Student: The target is a bacterial Fe-S oxidoreductase, or possibly one domain of it: MQLGTRWSVGATAPEAVPPAVRVAIASEEQILRDQQVDTTAWRWTLTWLERRPVVELDDGTTIRQHADGSISLTRPDPDDD

The starting design is an antibody Fv: VH: QVQLQESGPGLVKPSETLSLTCTVSGFSVSDYFLHWVRQAPGKGLEWLGVIDGSGNTDYNTPFTSRLTISVDTSKNQFSLKLSSVTAADTAVYYCARSNIVYFSHWGQGTLVTVSS VL: EIVLTQSPDFQSVTPKEKVTITCRASQSVDDFLHWYQQKPDQSPKLLIKHASILHSGIPSRFSGSGSGTDFTLTINSLEAEDAATYYCQQTYSSPWTFGQGTKLEIK

A model of the two together, with the target as the first chain:
Amino acid sequence: MQLGTRWSVGATAPEAVPPAVRVAIASEEQILRDQQVDTTAWRWTLTWLERRPVVELDDGTTIRQHADGSISLTRPDPDDD
Amino acid sequence: QVQLQESGPGLVKPSETLSLTCTVSGFSVSDYFLHWVRQAPGKGLEWLGVIDGSGNTDYNTPFTSRLTISVDTSKNQFSLKLSSVTAADTAVYYCARSNIVYFSHWGQGTLVTVSS
Amino acid sequence: EIVLTQSPDFQSVTPKEKVTITCRASQSVDDFLHWYQQKPDQSPKLLIKHASILHSGIPSRFSGSGSGTDFTLTINSLEAEDAATYYCQQTYSSPWTFGQGTKLEIK
Repeated sequence: MQLGTRWSVGATAPEAVPPAVRVAIASEEQILRDQQVDTTAWRWTLTWLERRPVVELDDGTTIRQHADGSISLTRPDPDDD
Repeated sequence: QVQLQESGPGLVKPSETLSLTCTVSGFSVSDYFLHWVRQAPGKGLEWLGVIDGSGNTDYNTPFTSRLTISVDTSKNQFSLKLSSVTAADTAVYYCARSNIVYFSHWGQGTLVTVSS
Repeated sequence: EIVLTQSPDFQSVTPKEKVTITCRASQSVDDFLHWYQQKPDQSPKLLIKHASILHSGIPSRFSGSGSGTDFTLTINSLEAEDAATYYCQQTYSSPWTFGQGTKLEIK
């Protein structure tokens, strides 16, 4: 299994990140700022699944790009156990 | 909502092939990394390997010659085959899901006993 | 292969006390170190990811710290339901490995 790149919330995402995913990352970071979440210790992790990007924030929020170019976002559910 | 469930024979004879299936619901096997982990009775956890939706695999070193992990996206399942089993392969076998690197969801586990 | 050594192997603890469990990696795993709880006859349950990030739904009495080779899981006010075996896991380098486990019992 090949690990991807990690970077801090607020830092520039790797160049390999496609534009639609980069927009989704920026949108999620803005939501976190608006909610005043302390993300000082959090990072994003990028990997590739079926040659498409998967990006995960340390809280479990996951952004995927699908074959048709569409973006899906999954948030952690506090009761999802 | 999200569920993983292991199934397969609970008893396997030595030298035969152990075969298990993990059936998932609430997500597509194509969207996650899918793992097998085992635990011998009274012992710790042992990672066996991982597969993605394209069928790319990575196996723990001792198992590279005996282990095959496969995915069937049309059935939303993935499977394990472990050949040439011995009593040392007796364990509870878990399937698990990761987004990337940690196992947030696990199956309930299934005991497989290798015995004559 | 990266070996994770947990300490102690076993600990018997009075309720409401603070418990510290350590995990030492044979080489740096950065923050790719995660903690799981396993109760008898149950599947493991994720507690802490990336050394210090509490997983969703896990009580705040659990916390984790460390980076590189030395990691700690802390339970700040032990409850009876915390009796379990605890495992650290590294996912820095394949093969992914677990510590040998720490069994925690309540006096």

Where does it sit on the target?

Tutor: Across several strands and the N-terminal loop. The heavy chain covers target T45, T47, L49 and V54 and hydrogen-bonds to E56, T62 and R64. The light chain meets target R6 and R43, and both chains touch M1 and L3. Numbering is sequential along each chain. Every structure and every change in binding described here is a prediction rather than a measurement.

Student: What happens with heavy-chain Y32T and light-chain T91V?

Tutor: This mutant scores far below the starting design, which is kept. Heavy-chain Y32 only grazes target L49, R64 and T74, and light-chain T91 grazes target L3. The mutant cannot be placed reliably on the target, and such light contacts do not explain so large a drop.

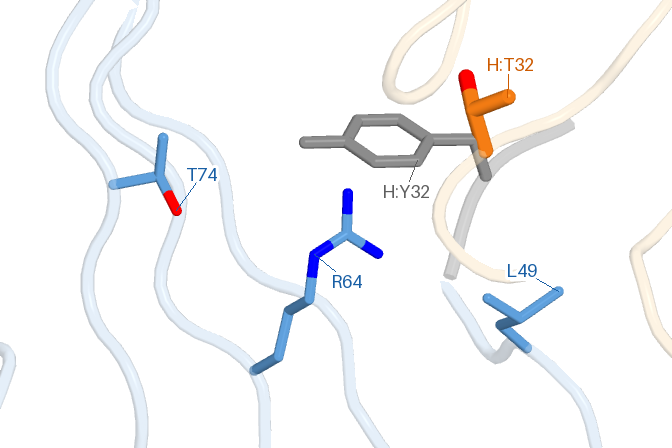
Heavy-chain Y32T is shown with the old side chain in gray, the new one in orange, and target L49, R64 and T74 in blue. Dashes in these pictures mark polar contacts in a single prediction; the text counts only contacts that most of the models share.

Student: And heavy-chain F33S/I100A?

Tutor: It outperforms the start in silico and becomes the best design so far. Heavy-chain F33 lies against target M1, T47 and L49, whereas serine hydrogen-bonds to R64. Heavy-chain I100 touches target T45, T47, V54 and E56, and alanine keeps only E56. The antibody shifts: heavy-chain V101 takes over target T45 and T47, and the heavy-chain N99 backbone bonds to target R64. Smaller side chains may let the loops settle better, though neither mutation can be credited alone.

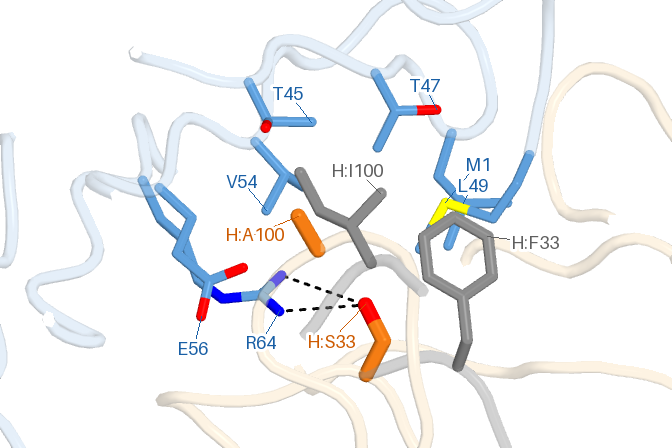
Heavy-chain F33S/I100A is shown with target M1, T45, T47, L49, V54, E56 and R64.

Student: What about heavy-chain S33G with light-chain S93R?

Tutor: The predicted effect is strongly negative, so both are dropped. Glycine lacks the hydroxyl that bonds to target R64, and heavy-chain contacts with target L49, E50 and E56 are also lost. Light-chain S93 brushes target M1 and L3, while arginine finds no lasting partner. The missing bond and a more flexible loop are plausible causes, but the arginine may contribute.

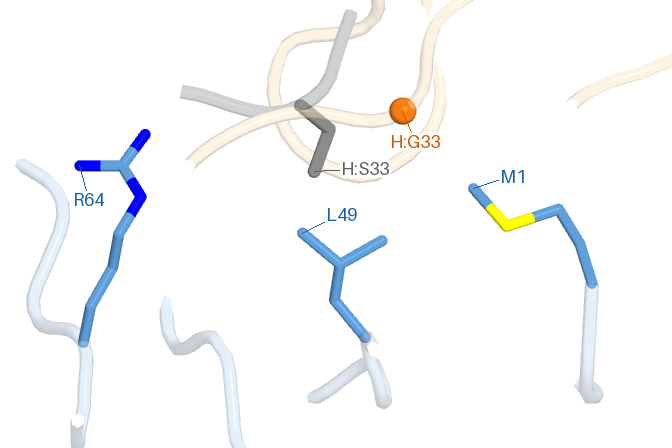
Heavy-chain S33G appears beside target M1, L49 and R64.

Student: How does heavy-chain A100T with light-chain D31Y fare?

Tutor: It scores far below the best design so far. Heavy-chain A100 rests on target E56, and light-chain D31 forms salt bridges with target R6 and R43. The mutant has no trustworthy placement, so the reasons are guesses: tyrosine removes the charge that suits those arginines, and branched threonine may crowd the interface.

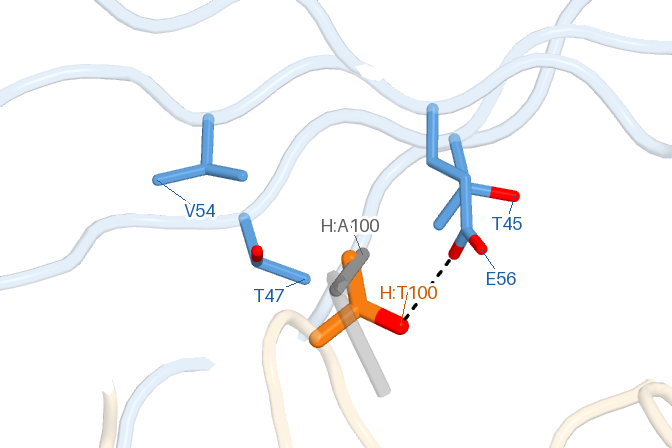
Heavy-chain A100T is drawn with target T45, T47, V54 and E56.

Student: And heavy-chain Y32N with light-chain Y92S?

Tutor: That pair underperforms badly in silico. Light-chain Y92 leans on target L3 and shares a backbone hydrogen bond with G4, while serine hardly reaches either. The backbone bond from light-chain S94 to target M1 goes too, suggesting a looser hold on the N-terminus. Heavy-chain Y32 skims target R64, T74, R75 and D77, and asparagine skims only R64, which may add to the loss.

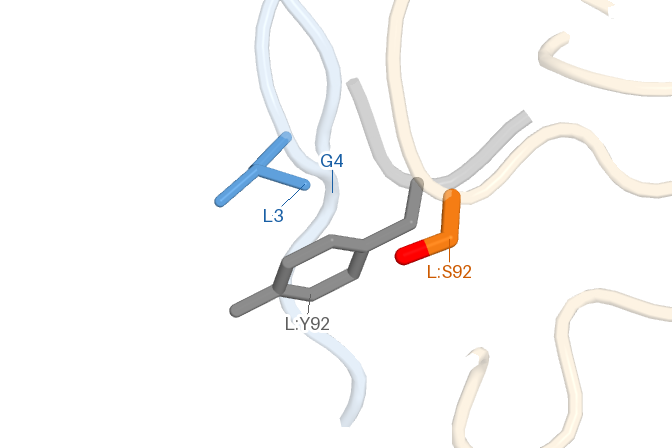
Light-chain Y92S is shown next to target L3 and G4.

Student: What do heavy-chain Y32D and light-chain D31E do?

Tutor: Their predicted effect is large and negative. Light-chain E31 keeps the salt bridge to target R6 but loses R43, so the same charge on a longer side chain may fit less well. Heavy-chain D32 only brushes target R64. The antibody also shifts, losing heavy-chain hydrogen bonds to target E50 and M1. Either mutation could be responsible.

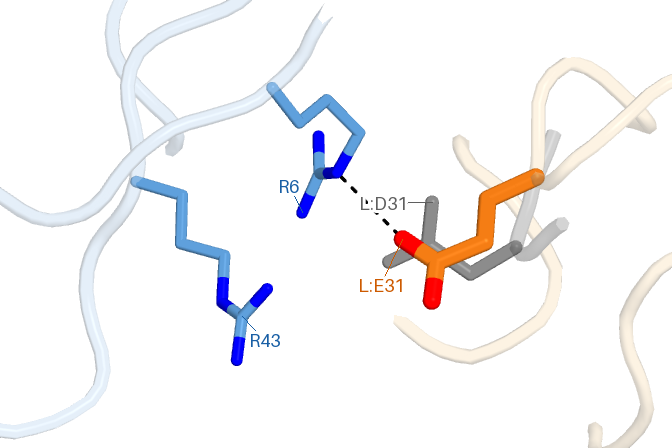
Light-chain D31E appears with target R6 and R43.

Student: What about light-chain W96F alone?

Tutor: It scores far below the best design so far. Tryptophan presses against target M1, whereas phenylalanine makes no stable target contact. Light-chain S94 also loses its bond to target M1, and heavy-chain V101 leaves target T45. The smaller ring is probably too short to support the methionine.

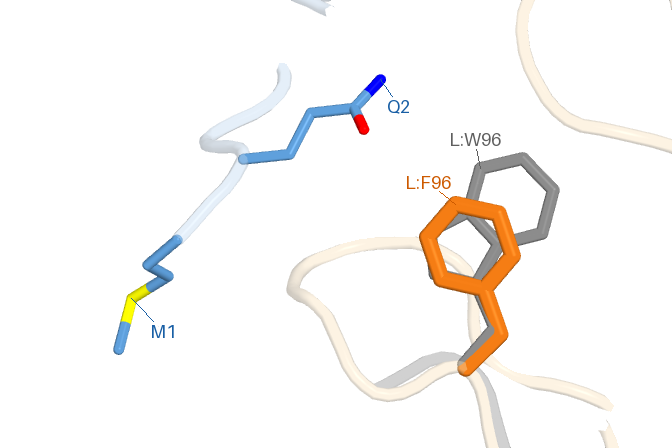
Light-chain W96F is drawn beside target M1 and Q2.

Student: And heavy-chain T57Y with light-chain F32L?

Tutor: The predicted effect is neutral, and neither is carried forward. Heavy-chain position 57 bonds to target E50 through its backbone, which tyrosine does too. Light-chain F32 covers target G4, T5, R6 and T45, and leucine retains G4 and R6. A smaller hydrophobic side chain seems tolerable there, at least in this pairing.

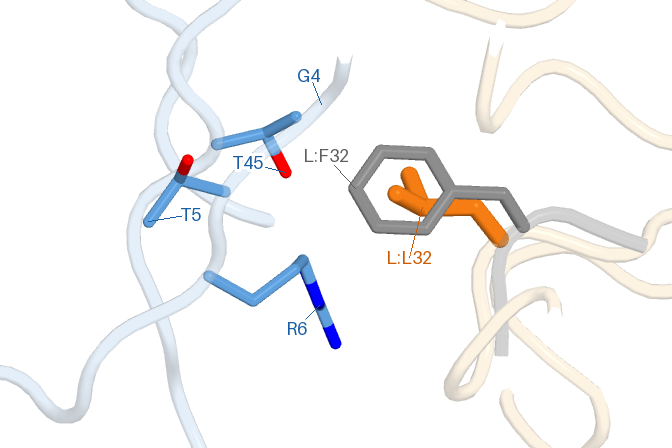
Light-chain F32L is shown with target G4, T5, R6 and T45.

Student: How about heavy-chain Y32Q with light-chain H50S?

Tutor: In silico it underperforms by a wide margin. Light-chain H50 lies against target R6 and hydrogen-bonds to R6 and T45. Serine is probably too short for that, although the mutant gives no reliable structure to check. Replacing heavy-chain Y32 may also matter, despite its faint contacts, perhaps because the ring supports its own loop.

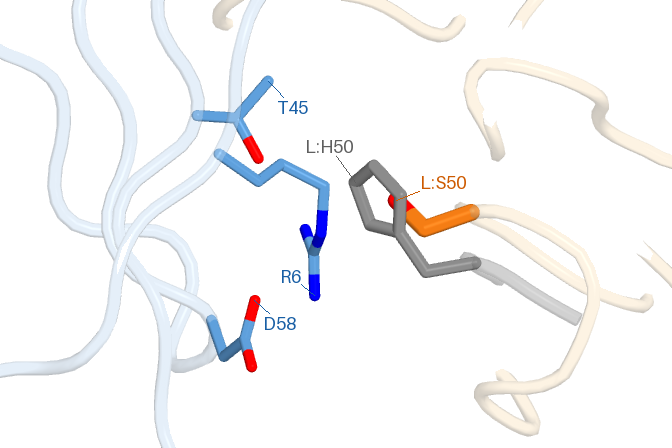
Light-chain H50S appears with target R6, T45 and D58.

Student: What does heavy-chain S33H do?

Tutor: It scores below the best design so far. Histidine exchanges the hydrogen bond to target R64 for packing against L49 and V54, and backbone bonds to target E50, G4 and M1 disappear elsewhere. This single mutation shows that serine is favored over histidine here, possibly because a ring changes how both chains sit.

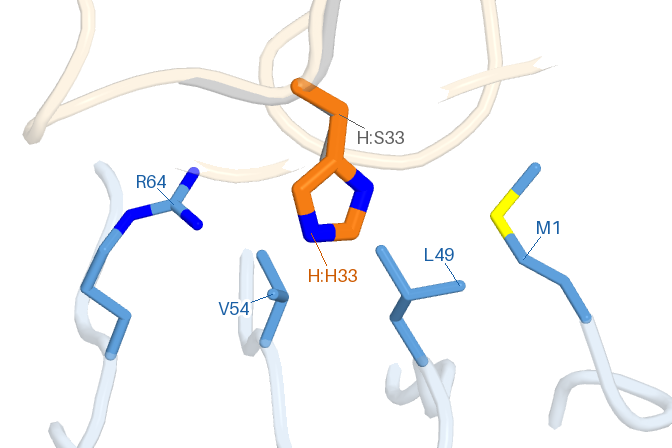
Heavy-chain S33H is drawn with target M1, L49, V54 and R64.

Student: And heavy-chain F103L with light-chain Y92K?

Tutor: The predicted effect is positive, making this the best design so far. Light-chain K92 gives up tyrosine's packing against target L3, but bonds backbone to backbone with L3 and also hydrogen-bonds to the G4 backbone. Pairing with this loop's main chain may be what helps. Heavy-chain position 103 has no persistent target contact before or after, though an effect within the antibody cannot be excluded.

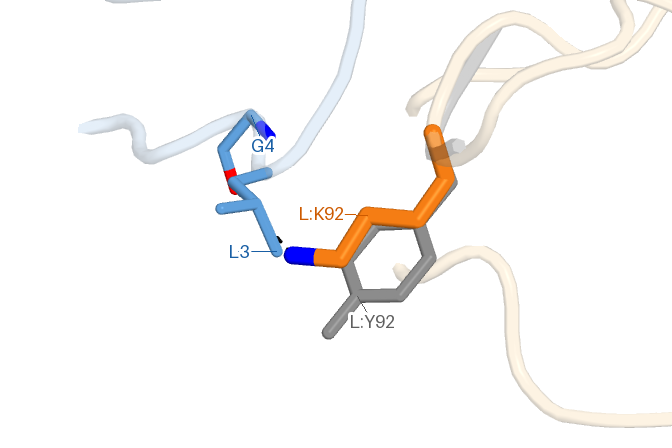
Light-chain Y92K is shown beside target L3 and G4.

Student: What does light-chain W96F do in this background?

Tutor: It again underperforms heavily in silico. Here tryptophan both touches target M1 and hydrogen-bonds to its backbone. Phenylalanine, smaller and without a ring NH, does neither, and heavy-chain V50 loses target M1 as well. The same result in two backgrounds argues that the methionine needs tryptophan's larger ring.

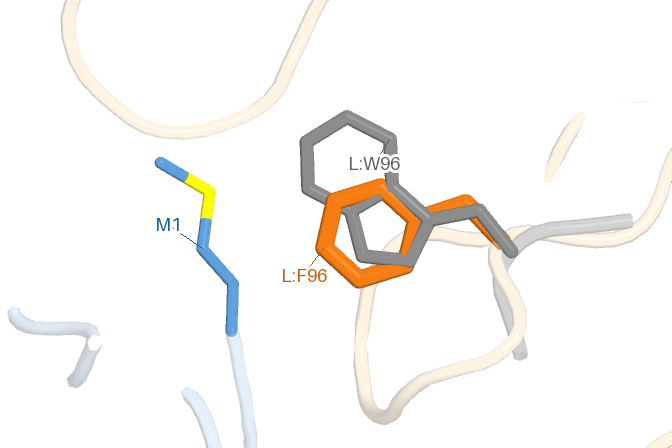
Light-chain W96F appears next to target M1.

Student: What about heavy-chain R97H?

Tutor: Its predicted effect is negative, so arginine stays. Neither side chain holds a consistent target contact in this comparison, so the contacts do not explain the result.

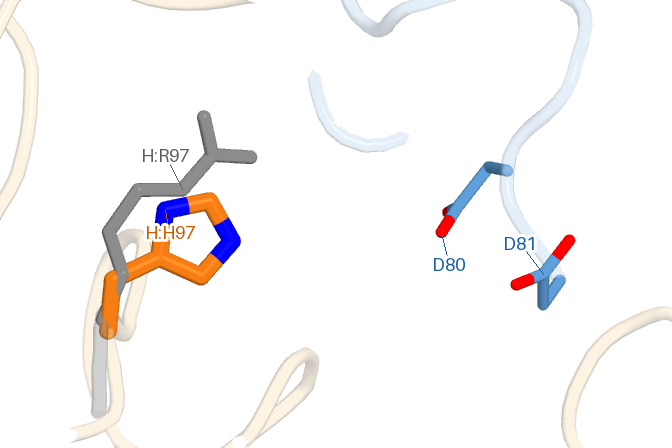
Heavy-chain R97H is drawn with target D80 and D81.

Student: And heavy-chain S33Y with light-chain K49Y?

Tutor: The mutant scores below the best design so far. Heavy-chain Y33 spreads over target M1, T47, L49 and V54 but forfeits serine's bond to R64. Light-chain Y49, in the framework, bonds to the backbone of target D58, which lysine only grazes, while light-chain K92 loses its backbone bond to target L3. The pattern fits a penalty for rings at heavy-chain position 33, though the mutations are not separated.

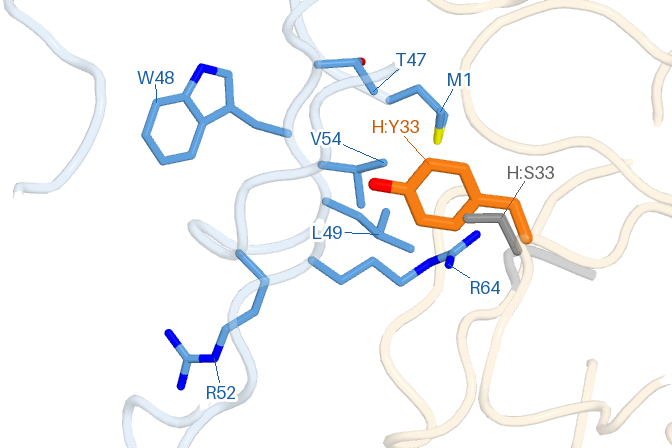
Heavy-chain S33Y is shown among target residues including M1, T47, L49, V54 and R64.

Student: How does light-chain H55R fare?

Tutor: It outperforms the best design so far in silico and takes its place. Histidine has no stable target partner, whereas arginine forms a salt bridge with target D80. Light-chain K49 also gains a bond to the target D58 backbone. Arginine's length and positive charge likely suit the acidic C-terminal tail.

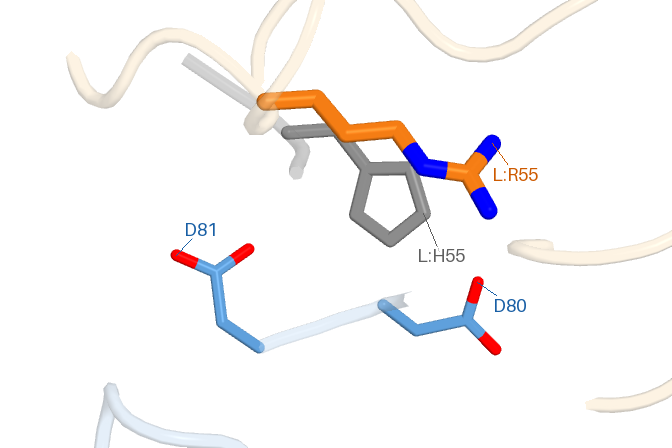
Light-chain H55R appears with target D80 and D81.

Student: And heavy-chain D31T/S54T?

Tutor: It underperforms in silico and is not kept. Heavy-chain position 31 retains its backbone bond to target R64, and heavy-chain position 54 still just brushes target H66. These unchanged contacts leave the drop unexplained.

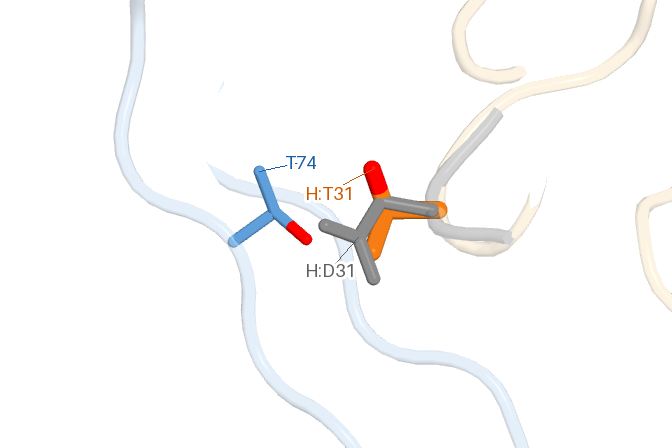
Heavy-chain D31T is drawn with target T74.

Student: Which design is best overall?

Tutor: The one with heavy-chain F33S/I100A/F103L and light-chain H55R/Y92K. It scores far above the start, and its interface is predicted with confidence. Its sequence is: VH: QVQLQESGPGLVKPSETLSLTCTVSGFSVSDYSLHWVRQAPGKGLEWLGVIDGSGNTDYNTPFTSRLTISVDTSKNQFSLKLSSVTAADTAVYYCARSNAVYLSHWGQGTLVTVSS VL: EIVLTQSPDFQSVTPKEKVTITCRASQSVDDFLHWYQQKPDQSPKLLIKHASILRSGIPSRFSGSGSGTDFTLTINSLEAEDAATYYCQQTKSSPWTFGQGTKLEIK

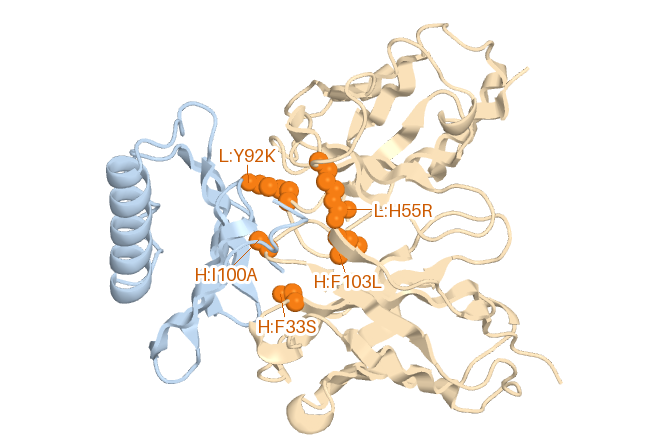
The whole complex shows the target in pale blue and the antibody in pale orange, with side chains that differ from the start as orange spheres.

Student: So what does this target want from a binder?

Tutor: Over the strands, the predictions favor small residues at heavy-chain positions 33 and 100: serine bonding to target R64, and alanine against E56. Alongside them, heavy-chain V101 covers target T45 and T47, while heavy-chain N99 and Y102 hydrogen-bond to target E56.

At the target's N-terminus, they favor light-chain W96 against M1, with light-chain K92 and S94 bonding to the target backbone. They also favor complementary polar groups: light-chain D31 for target R6 and R43, light-chain H50 for target R6 and T45, and light-chain R55 for target D80. In the final model, heavy-chain R97 also pairs with target D77.

The clearest things to avoid, each supported by a single mutation, are phenylalanine at light-chain 96 and histidine at heavy-chain 33 or 97. With less certainty, since the evidence comes from paired mutations, the predictions also disfavor glycine or other rings at heavy-chain 33, serine at light-chain 92, and replacing heavy-chain Y32 or light-chain D31 or H50.